Minibinder variants against adenylyl-sulfate kinase

A tyrosine on a surface helix was the landmark of this site on adenylyl-sulfate kinase from an uncultured Oscillibacter species. Leucines and valines formed a nonpolar patch beside it, bordered by charged and polar side chains. The binder was a three-helix protein of 65 residues.

Target sequence: MNPFVLCFTGISGSGKTTLANAVANRLEEKGIPLHVIDGDVLREDLGHLFGYTKEERKKQTQVVKVLAKYLTQHKVNVLVSIVAPYDDIRKSMRSFLGKDFYLVYVRCPYEVCEQRDVKGYYRLVKNQQIQNLNGANDPYEAPEDADMMVDTSVSSVEDCTAYILAFLRTHGFLE

Starting binder: MSEATAKFLREFARDFHPVLTKEDFREIIEDLYDIEAETRGNPDAEEFREFIREMIAFFEYLRSQ

Structure prediction before any mutation:
Amino acid sequence: MNPFVLCFTGISGSGKTTLANAVANRLEEKGIPLHVIDGDVLREDLGHLFGYTKEERKKQTQVVKVLAKYLTQHKVNVLVSIVAPYDDIRKSMRSFLGKDFYLVYVRCPYEVCEQRDVKGYYRLVKNQQIQNLNGANDPYEAPEDADMMVDTSVSSVEDCTAYILAFLRTHGFLE
Amino acid sequence: MSEATAKFLREFARDFHPVLTKEDFREIIEDLYDIEAETRGNPDAEEFREFIREMIAFFEYLRSQ
């Protein structure tokens, strides 16, 4: 079985990291080898080498896709949690990673994400302490070509996880 | 290679055994060269290019093992 790459895209506060980790936990319970690449963790590990402008997000994505390729060549499944706000960035990942790359659009209305403000980013934008928060003061280009869409404002993490696991079963990655 | 980069690459590779073929390493390294080339002429990308060159050196080291 070829390994898969699931890329969870969505604005800050959409629940993409929570959902990626929930899916990862369920796969680990099944003994499936996997690795999670989280964009905020990657930035922290690399001394904030990558910022939040479009060009910096492109650079982050270039690193992510190479790491994902390396992992899949080692028969490790990959879950990616990044905002990936621009269509060209997401299409670049799909083209590079090939047929077992799947894009999961984690939809959540801006107002709900702003109220959640889990990482404090929306408050920092309001206070003008940061710029380049996609969905707020920079654009988020909602994908029209996602393989899956879930809406965390209307569905629980458990229901979204079950939906994604069912997709993996239908595509032959799970029994 | 910077301390942060070295730490990242060691931790990233720690849990995986290199079973990649010579062709797999060549493909990854070529992709990294292409990524570096995409930023040529952009002075604001020099730190990124340095990081990419360090990744190239890391994968070449793995290939030689």
């Amino acid at each position: 079985m070829n390994p898969f790459v699931l890329c969870f895209t969505g604005i800050s506060g959409s629940g993409k990291t929570t959902l990626a980790n929930a899916v990862a936990n369920r796969l680990e319970e099944k003994g499936i080898p996997l690795h999670v690449i989280d964009g905020d963790v990657l930035r922290e590990d690399l001394g904030h080498l990558f910022g939040y402008t479009k060009e910096e997000r492109k650079k982050q994505t270039q690193v992510v896709k190479v790491l994902a390729k390396y992992l899949t060549q080692h028969k490790v499944n990959v879950l990616v949690s990044i905002v990936a706000p621009y269509d060209d960035i997401r299409k670049s990942m799909r083209s590079f990673l090939g047929k077992d790359f799947y894009l999961v659009y984690v939809r959540c209305p801006y107002e709900v994400c702003e109220q959640r403000d889990v990482k404090g980013y929306y408050r920092l934008v309001k206070n003008q302490q940061i710029q380049n928060l996609n969905g707020a003061n920079d654009p988020y280009e909602a994908p029209e070509d996602a393989d899956m869409m879930v809406d965390t404002s209307v569905s629980s993490v458990e229901d979204c996880t079950a939906y994604i696991l069912a997709f993996l079963r239908t595509h032959g990655f799970l029994e | 290679m910077s301390e942060a980069t070295a730490k990242f690459l060691r931790e990233f590779a720690r849990d995986f055994h290199p079973v990649l073929t010579k062709e797999d390493f060549r493909e990854i390294i070529e992709d990294l060269y292409d990524i570096e080339a995409e930023t040529r002429g952009n002075p604001d990308a020099e730190e990124f290019r340095e990081f990419i060159r360090e990744m190239i050196a890391f994968f070449e080291y793995l290939r030689s093992q």

Every binding verdict here, like every structure, came from prediction rather than measurement. A script chose the replacements, which were all in the binder, and each variant was compared with the baseline, the best design up to that point. At the start, binder F12, L20, I28, F59 and L62 surrounded the tyrosine, target Y70, while binder F8, F48 and F51 lay along the neighbouring nonpolar surface.

Variant 1. E27R with F48Y gave a poorer predicted binder, and the baseline stayed. Binder E27, on helix 2, had formed a salt bridge with target K69 and a hydrogen bond to Q73. Binder F48, on helix 3, had rested against target F50, K59 and V63. The variant could not be placed reliably, so its contacts were unknown. Arginine facing a lysine might have caused repulsion, but neither replacement was isolated.

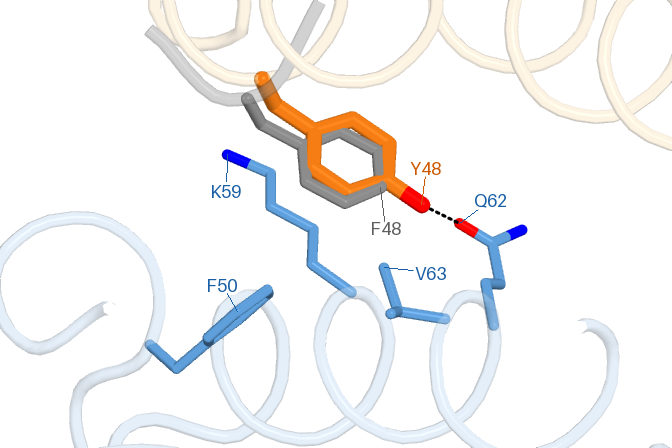
Binder F48Y near target F50, K59, Q62 and V63, with the old side chain gray, the new one orange and target residues blue. Only one of the repeated predictions is pictured each time, with dashes for its possible hydrogen bonds; a bond that most other predictions lack is treated as absent in the text.

Variant 2. F48Y with E50R gave a better predicted binder, and both were kept. Binder Y48 stayed against target F50 and K59, left V63, and gained a hydrogen bond to the K59 backbone, a plausible use for its hydroxyl. Binder position 50, also on helix 3, had no lasting target contact before or after, while binder A13 settled against target Y70. The credit could not be divided, but E27R now seemed the likelier problem in variant 1.

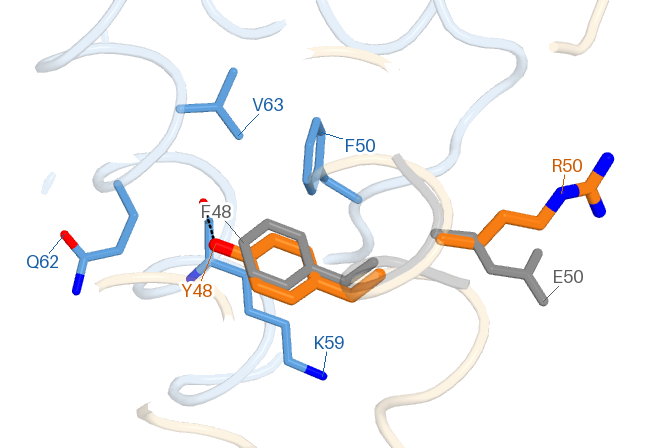
Binder F48Y and E50R, shown with target F50, K59, Q62 and V63.

Variant 3. With E27I and D44G, the design was a poorer predicted binder and was dropped. No dependable complex emerged. Isoleucine could not reproduce binder E27's polar bonds to target K69 and Q73, and glycine may have loosened the loop where binder D44 had grazed target K59. Either could have contributed.

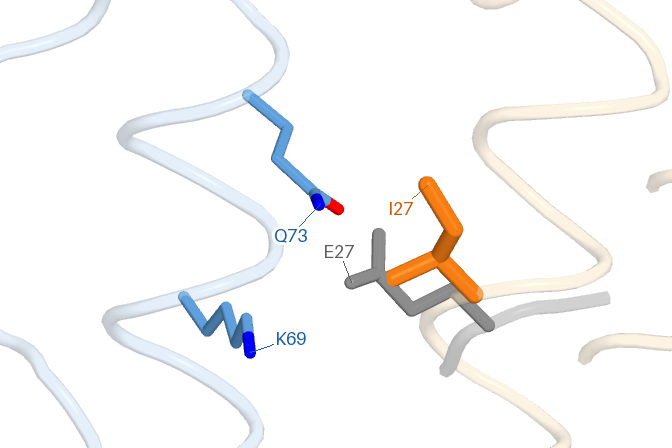
Binder E27I beside target K69 and Q73.

Variant 4. E27D and A45S produced a better predicted binder, which became the baseline. In the binder loop before helix 3, S45 hydrogen-bonded to target K59, which alanine had only brushed. The shorter D27 kept its negative charge but hardly reached target K69, giving up the salt bridge and the bond to Q73. Binder Y48 also lost its hydrogen bond, and A13 its packing on target Y70. The serine may have outweighed these losses, though it was not tested alone.

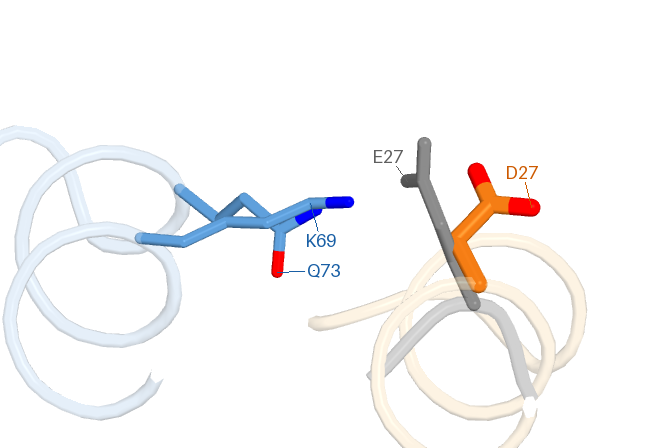
Binder E27D beside target K69 and Q73.

Variant 5. I28N plus S45V made a far poorer predicted binder, and neither was retained. Binder I28, on helix 2, had packed against target Y70 and Q73, and S45 had bonded to target K59. The variant had no trustworthy placement. A polar amide probably suited the tyrosine ring less well than isoleucine, and valine had no hydroxyl to offer the lysine.

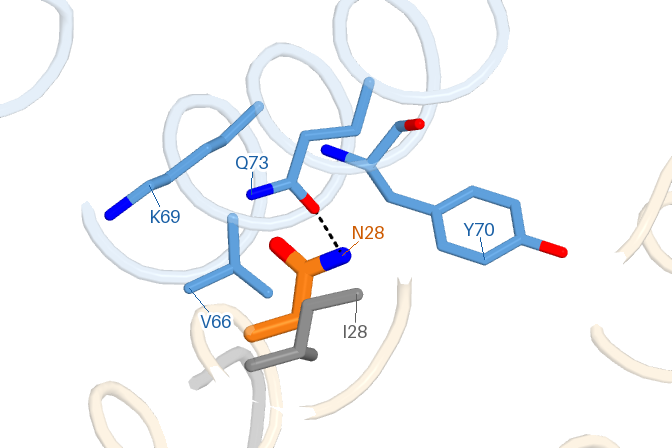
Binder I28N among target V66, K69, Y70 and Q73.

Variant 6. Combining A4E, L20F and Y61D yielded a far poorer predicted binder, leaving the baseline in place. Binder L20, in the loop after helix 1, had nestled against target Y70, Q73 and H74. Binder A4 had skimmed target D45, and binder Y61 had no stable target contact. Without a reliable complex, crowding at position 20, repulsion between E4 and target D45, and disturbance of helix 3 all remained possible.

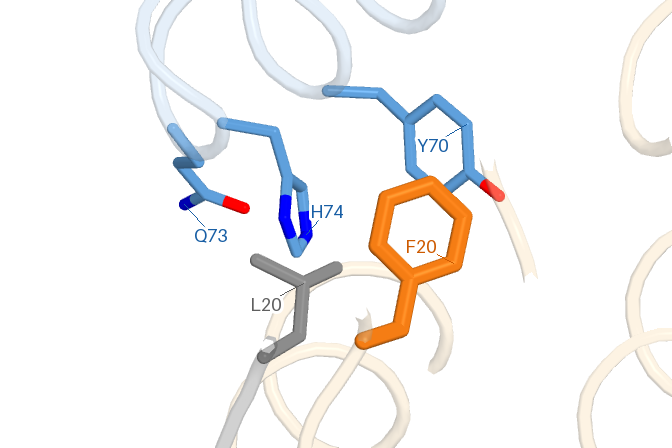
Binder L20F next to target Y70, Q73 and H74.

Variant 7. A13N, F16Y and F25Y together gave a better predicted binder and were all carried forward. In the loop after helix 1, binder N13 packed against and hydrogen-bonded to target Y70, which alanine had scarcely met. Binder Y16 kept its ring against target L71, H74 and V76, and exchanged packing on H35 for a hydrogen bond. Position 25, on helix 2, remained at the fringe of target Y70. Elsewhere, binder F12 reached target H35 and binder M55 left V63. Polar groups probably suited this rim of the site, although no single replacement could be credited.

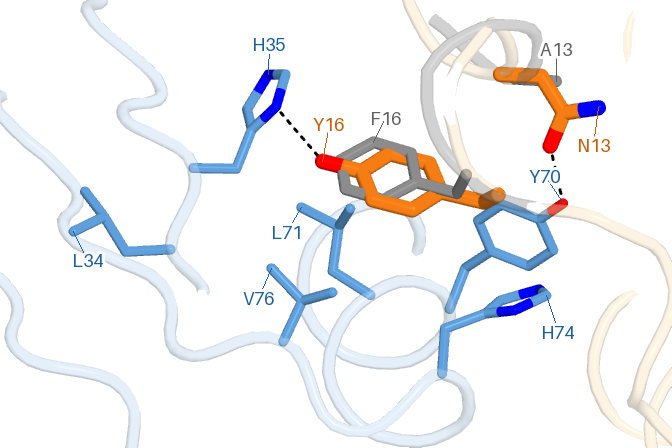
Binder F16Y and A13N with target L34, H35, Y70, L71, H74 and V76.

Variant 8. The set L20F, I35V and I52Q was a far poorer predicted binder and was discarded. Its position on the target was uncertain. In the baseline, binder L20 had met target Y70, Q73 and H74, I35 on helix 2 had leaned on target Q62, and I52 on helix 3 had grazed target V63. Glutamine may have weakened the binder's own helix packing. L20F, shared with variant 6, was another suspect.

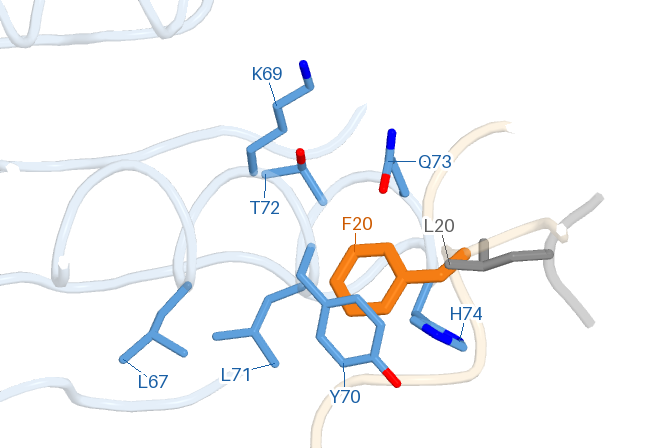
Binder L20F near target Y70, Q73 and H74, with the variant superimposed on the earlier design's pose.

Variant 9. D31S with F51R resulted in a far poorer predicted binder, so the baseline stood. Binder D31, on helix 2, had paired with the charge of target K69 and touched F96. Binder F51 had covered target L46, L49 and V63. No convincing complex was obtained. Serine could not form a salt bridge, and arginine would have brought charge to a nonpolar patch, so both were plausible causes.

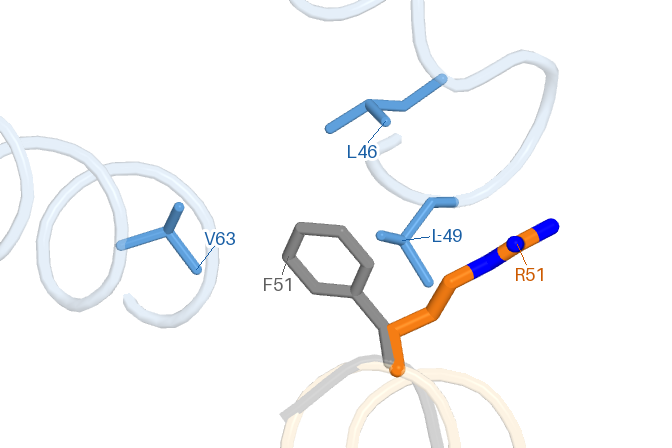
Binder F51R near target L46, L49 and V63, with the variant superimposed on the earlier design's pose.

Variant 10. Introducing F12W and F59L gave a far poorer predicted binder, which was not kept. Binder F12, on helix 1, had fitted among target H35, L67, Y70 and L71. Tryptophan retained only L67 and Y70, suggesting that the larger ring sat badly there. Binder L59, on helix 3, still met target Y70 as phenylalanine had, though its share of the loss was unknown. A new salt bridge from binder D27 to target K69 did not rescue the design.

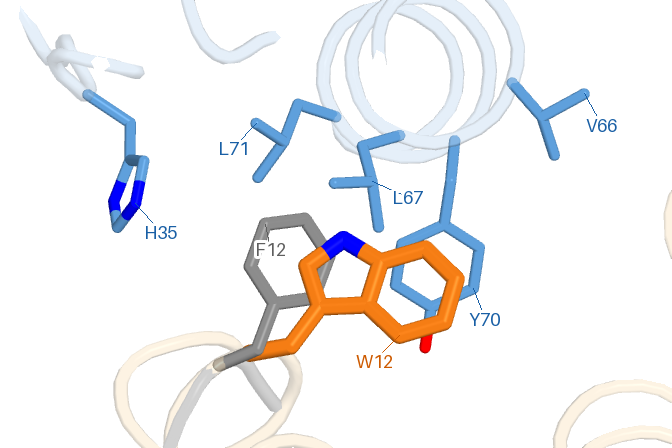
Binder F12W among target H35, V66, L67, Y70 and L71.

Variant 11. Y25W alone left an about equally good predicted binder, and Y25 was retained. Tryptophan packed against target Y70, which the binder's tyrosine had only skirted, but binder I28 lost contact with target Q73. The gain and loss may have cancelled.

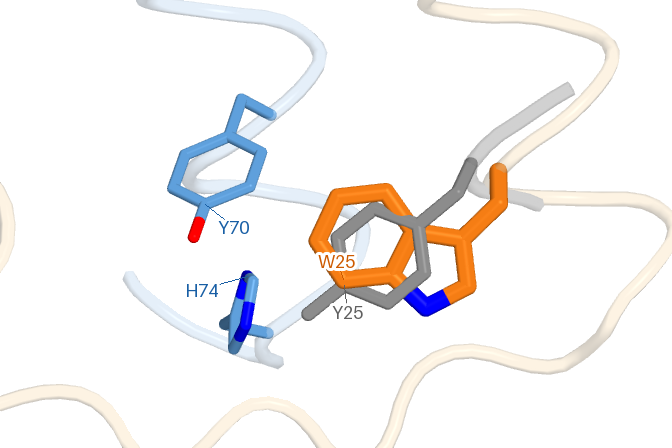
Binder Y25W near target Y70 and H74.

Variant 12. The single replacement D44W made a poorer predicted binder and was set aside. Both side chains made only glancing contact with target K59, so the contacts did not explain the result. Aspartate may have helped through its charge near the lysine or by shaping the loop, which would also fit the loss with glycine in variant 3.

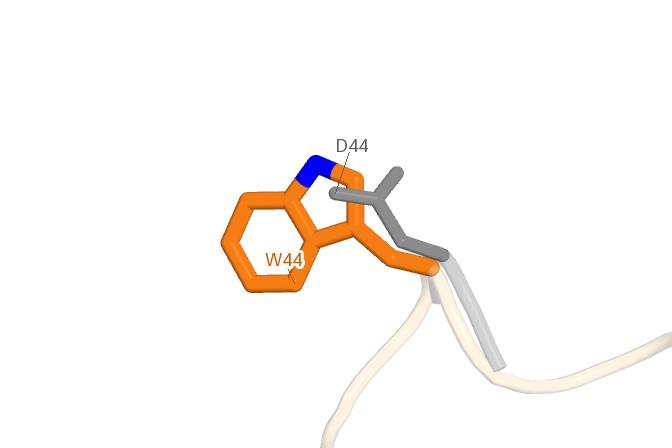
Binder D44W, with no target residue near enough to be drawn.

Variant 13. S45A and Y48F, both returns to starting residues, gave a far poorer predicted binder and were rejected. Binder A45 lost the hydrogen bond to target K59, while F48 lay against target F50 and K59 as tyrosine had. The backbone of binder D44 picked up a bond to K59, evidently without compensating. Together with variants 4 and 5, this suggested a role for the serine hydroxyl, though the tyrosine's may also have mattered.

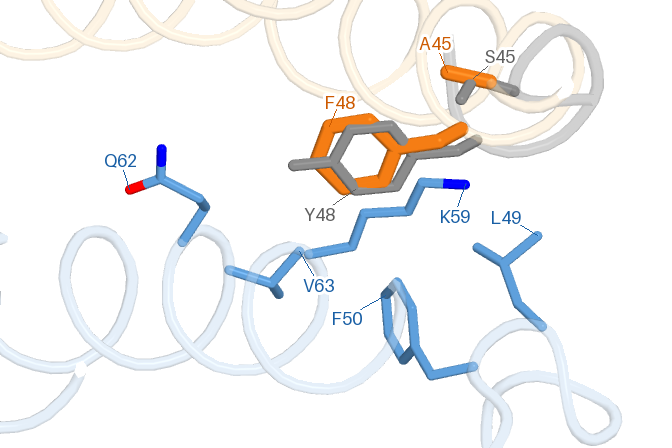
Binder Y48F and S45A with target L49, F50, K59, Q62 and V63.

Variant 14. E11K on its own produced a better predicted binder and a new baseline. Binder E11, on helix 1, had made no persistent target contact, whereas lysine formed a salt bridge with target D45. Turning a like charge into an opposite one probably drove the gain. The neighbourhood also shifted: binder P18 packed against target H74 and K75, F12 traded packing on target Y70 for a backbone hydrogen bond, and N13 lost its hold on Y70.

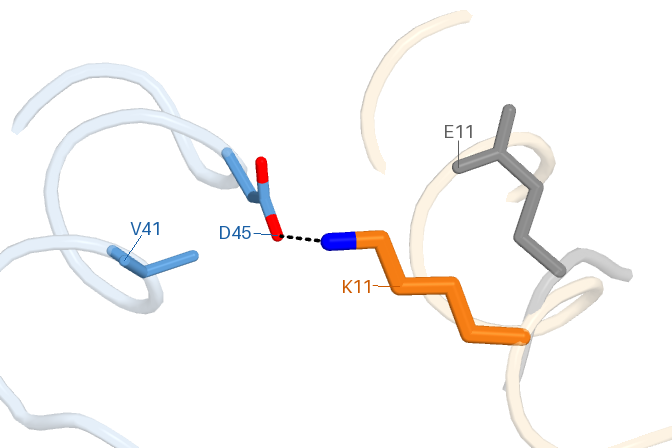
Binder E11K near target V41 and D45.

Variant 15. With V19I, D24S and F51V came a far poorer predicted binder, and the baseline was unchanged. Binder V51 reached only target L49, where phenylalanine had also covered L46 and V63. Loop residue I19 lost valine's faint contact with target H74, while S24, on helix 2, sat closer against target Q73 than aspartate had. Binder F12 and P18 lost their backbone hydrogen bonds to target Y70 and H74, despite some new packing elsewhere. As in variant 9, removing the ring at 51 was a likely but unisolated cause.

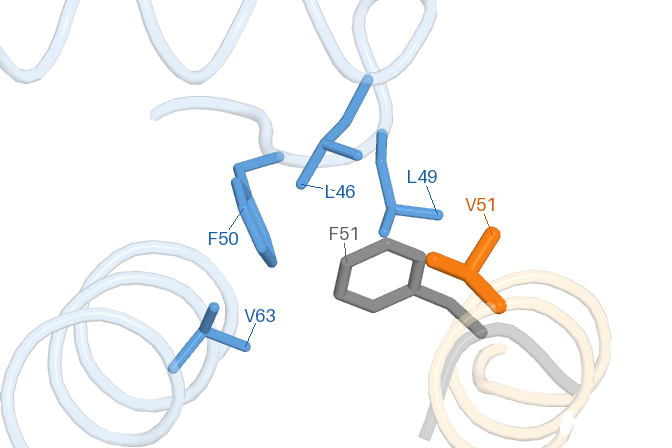
Binder F51V facing target L46, L49, F50 and V63.

Variant 16. L20F by itself was a far poorer predicted binder, so leucine stayed. The ring met target Y70 and H74 but lost Q73. Binder F12 and P18 again lost their backbone bonds, and Y16 moved from target H74 toward H35, while binder I35 gained target V66. The larger side chain appeared to displace the loop, which could also account for variants 6 and 8.

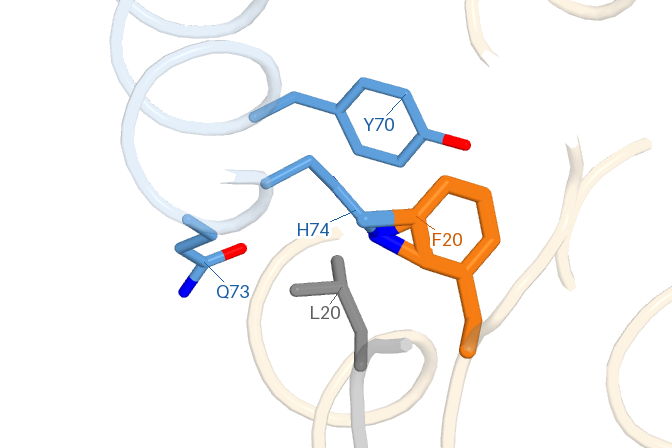
Binder L20F against target Y70, Q73 and H74.

Variant 17. F8M with I35V was neither a better nor a poorer predicted binder to any clear degree, and was not adopted. On helix 1, binder M8 kept phenylalanine's contacts with target L42, D45 and L46 but missed L67. Binder V35 touched target Q62 as isoleucine had. Binder F12 gained target I37, I28 gained K69 and Y48 bonded to the K59 backbone again, while binder L62 left target Y70. Both replacements preserved nonpolar character, which may explain the tolerance.

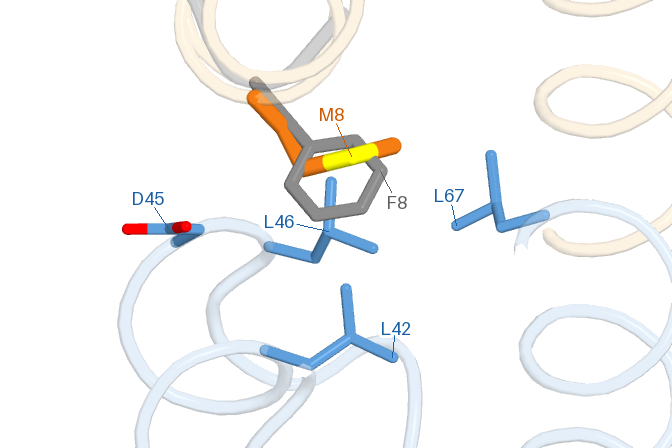
Binder F8M among target L42, D45, L46 and L67.

The best design was variant 14, a far better predicted binder than the start, with a confidently modelled interface. It carried E11K, A13N, F16Y, F25Y, E27D, A45S, F48Y and E50R.

Final binder: MSEATAKFLRKFNRDYHPVLTKEDYRDIIEDLYDIEAETRGNPDSEEYRRFIREMIAFFEYLRSQ

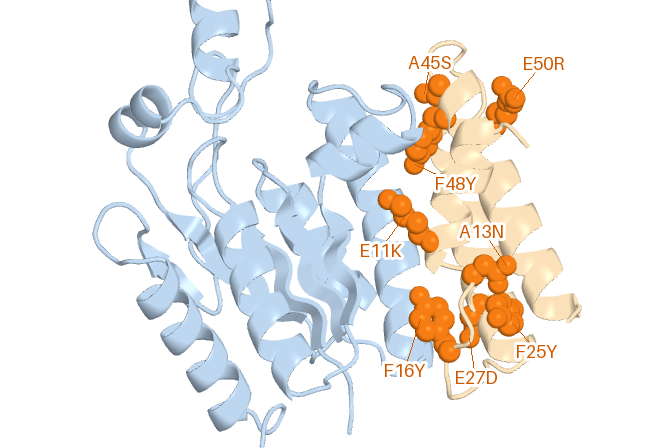
The final complex, with the target pale blue, the binder pale orange and side chains that differ from the start as orange spheres.

For this target, the predictions favored a nonpolar centre with closely fitting side chains. Binder F8 and F12 covered target L42, L46, L67 and L71, and F51 and M55 covered L46, L49, V63 and L67. Binder Y16, L20, I28, F59 and L62 enclosed target Y70. Methionine at 8 and valine at 35 were tolerated together, and tryptophan at 25 made no clear difference.

At the edges, the predictions favored complementary polar groups, most clearly binder K11 opposite target D45. With less certainty, they favored S45 and Y48 beside target K59, aspartate at 44, and acids at 27 and 31 near target K69, with D31 supplying the salt bridge.

The clearest replacements to avoid were phenylalanine at binder position 20 and tryptophan at 44, each tested alone. On the weaker evidence of combined replacements, the predictions also argued against a larger ring at 12, a polar side chain at 28, a small or charged one at 51, and loss of the hydroxyl at 45.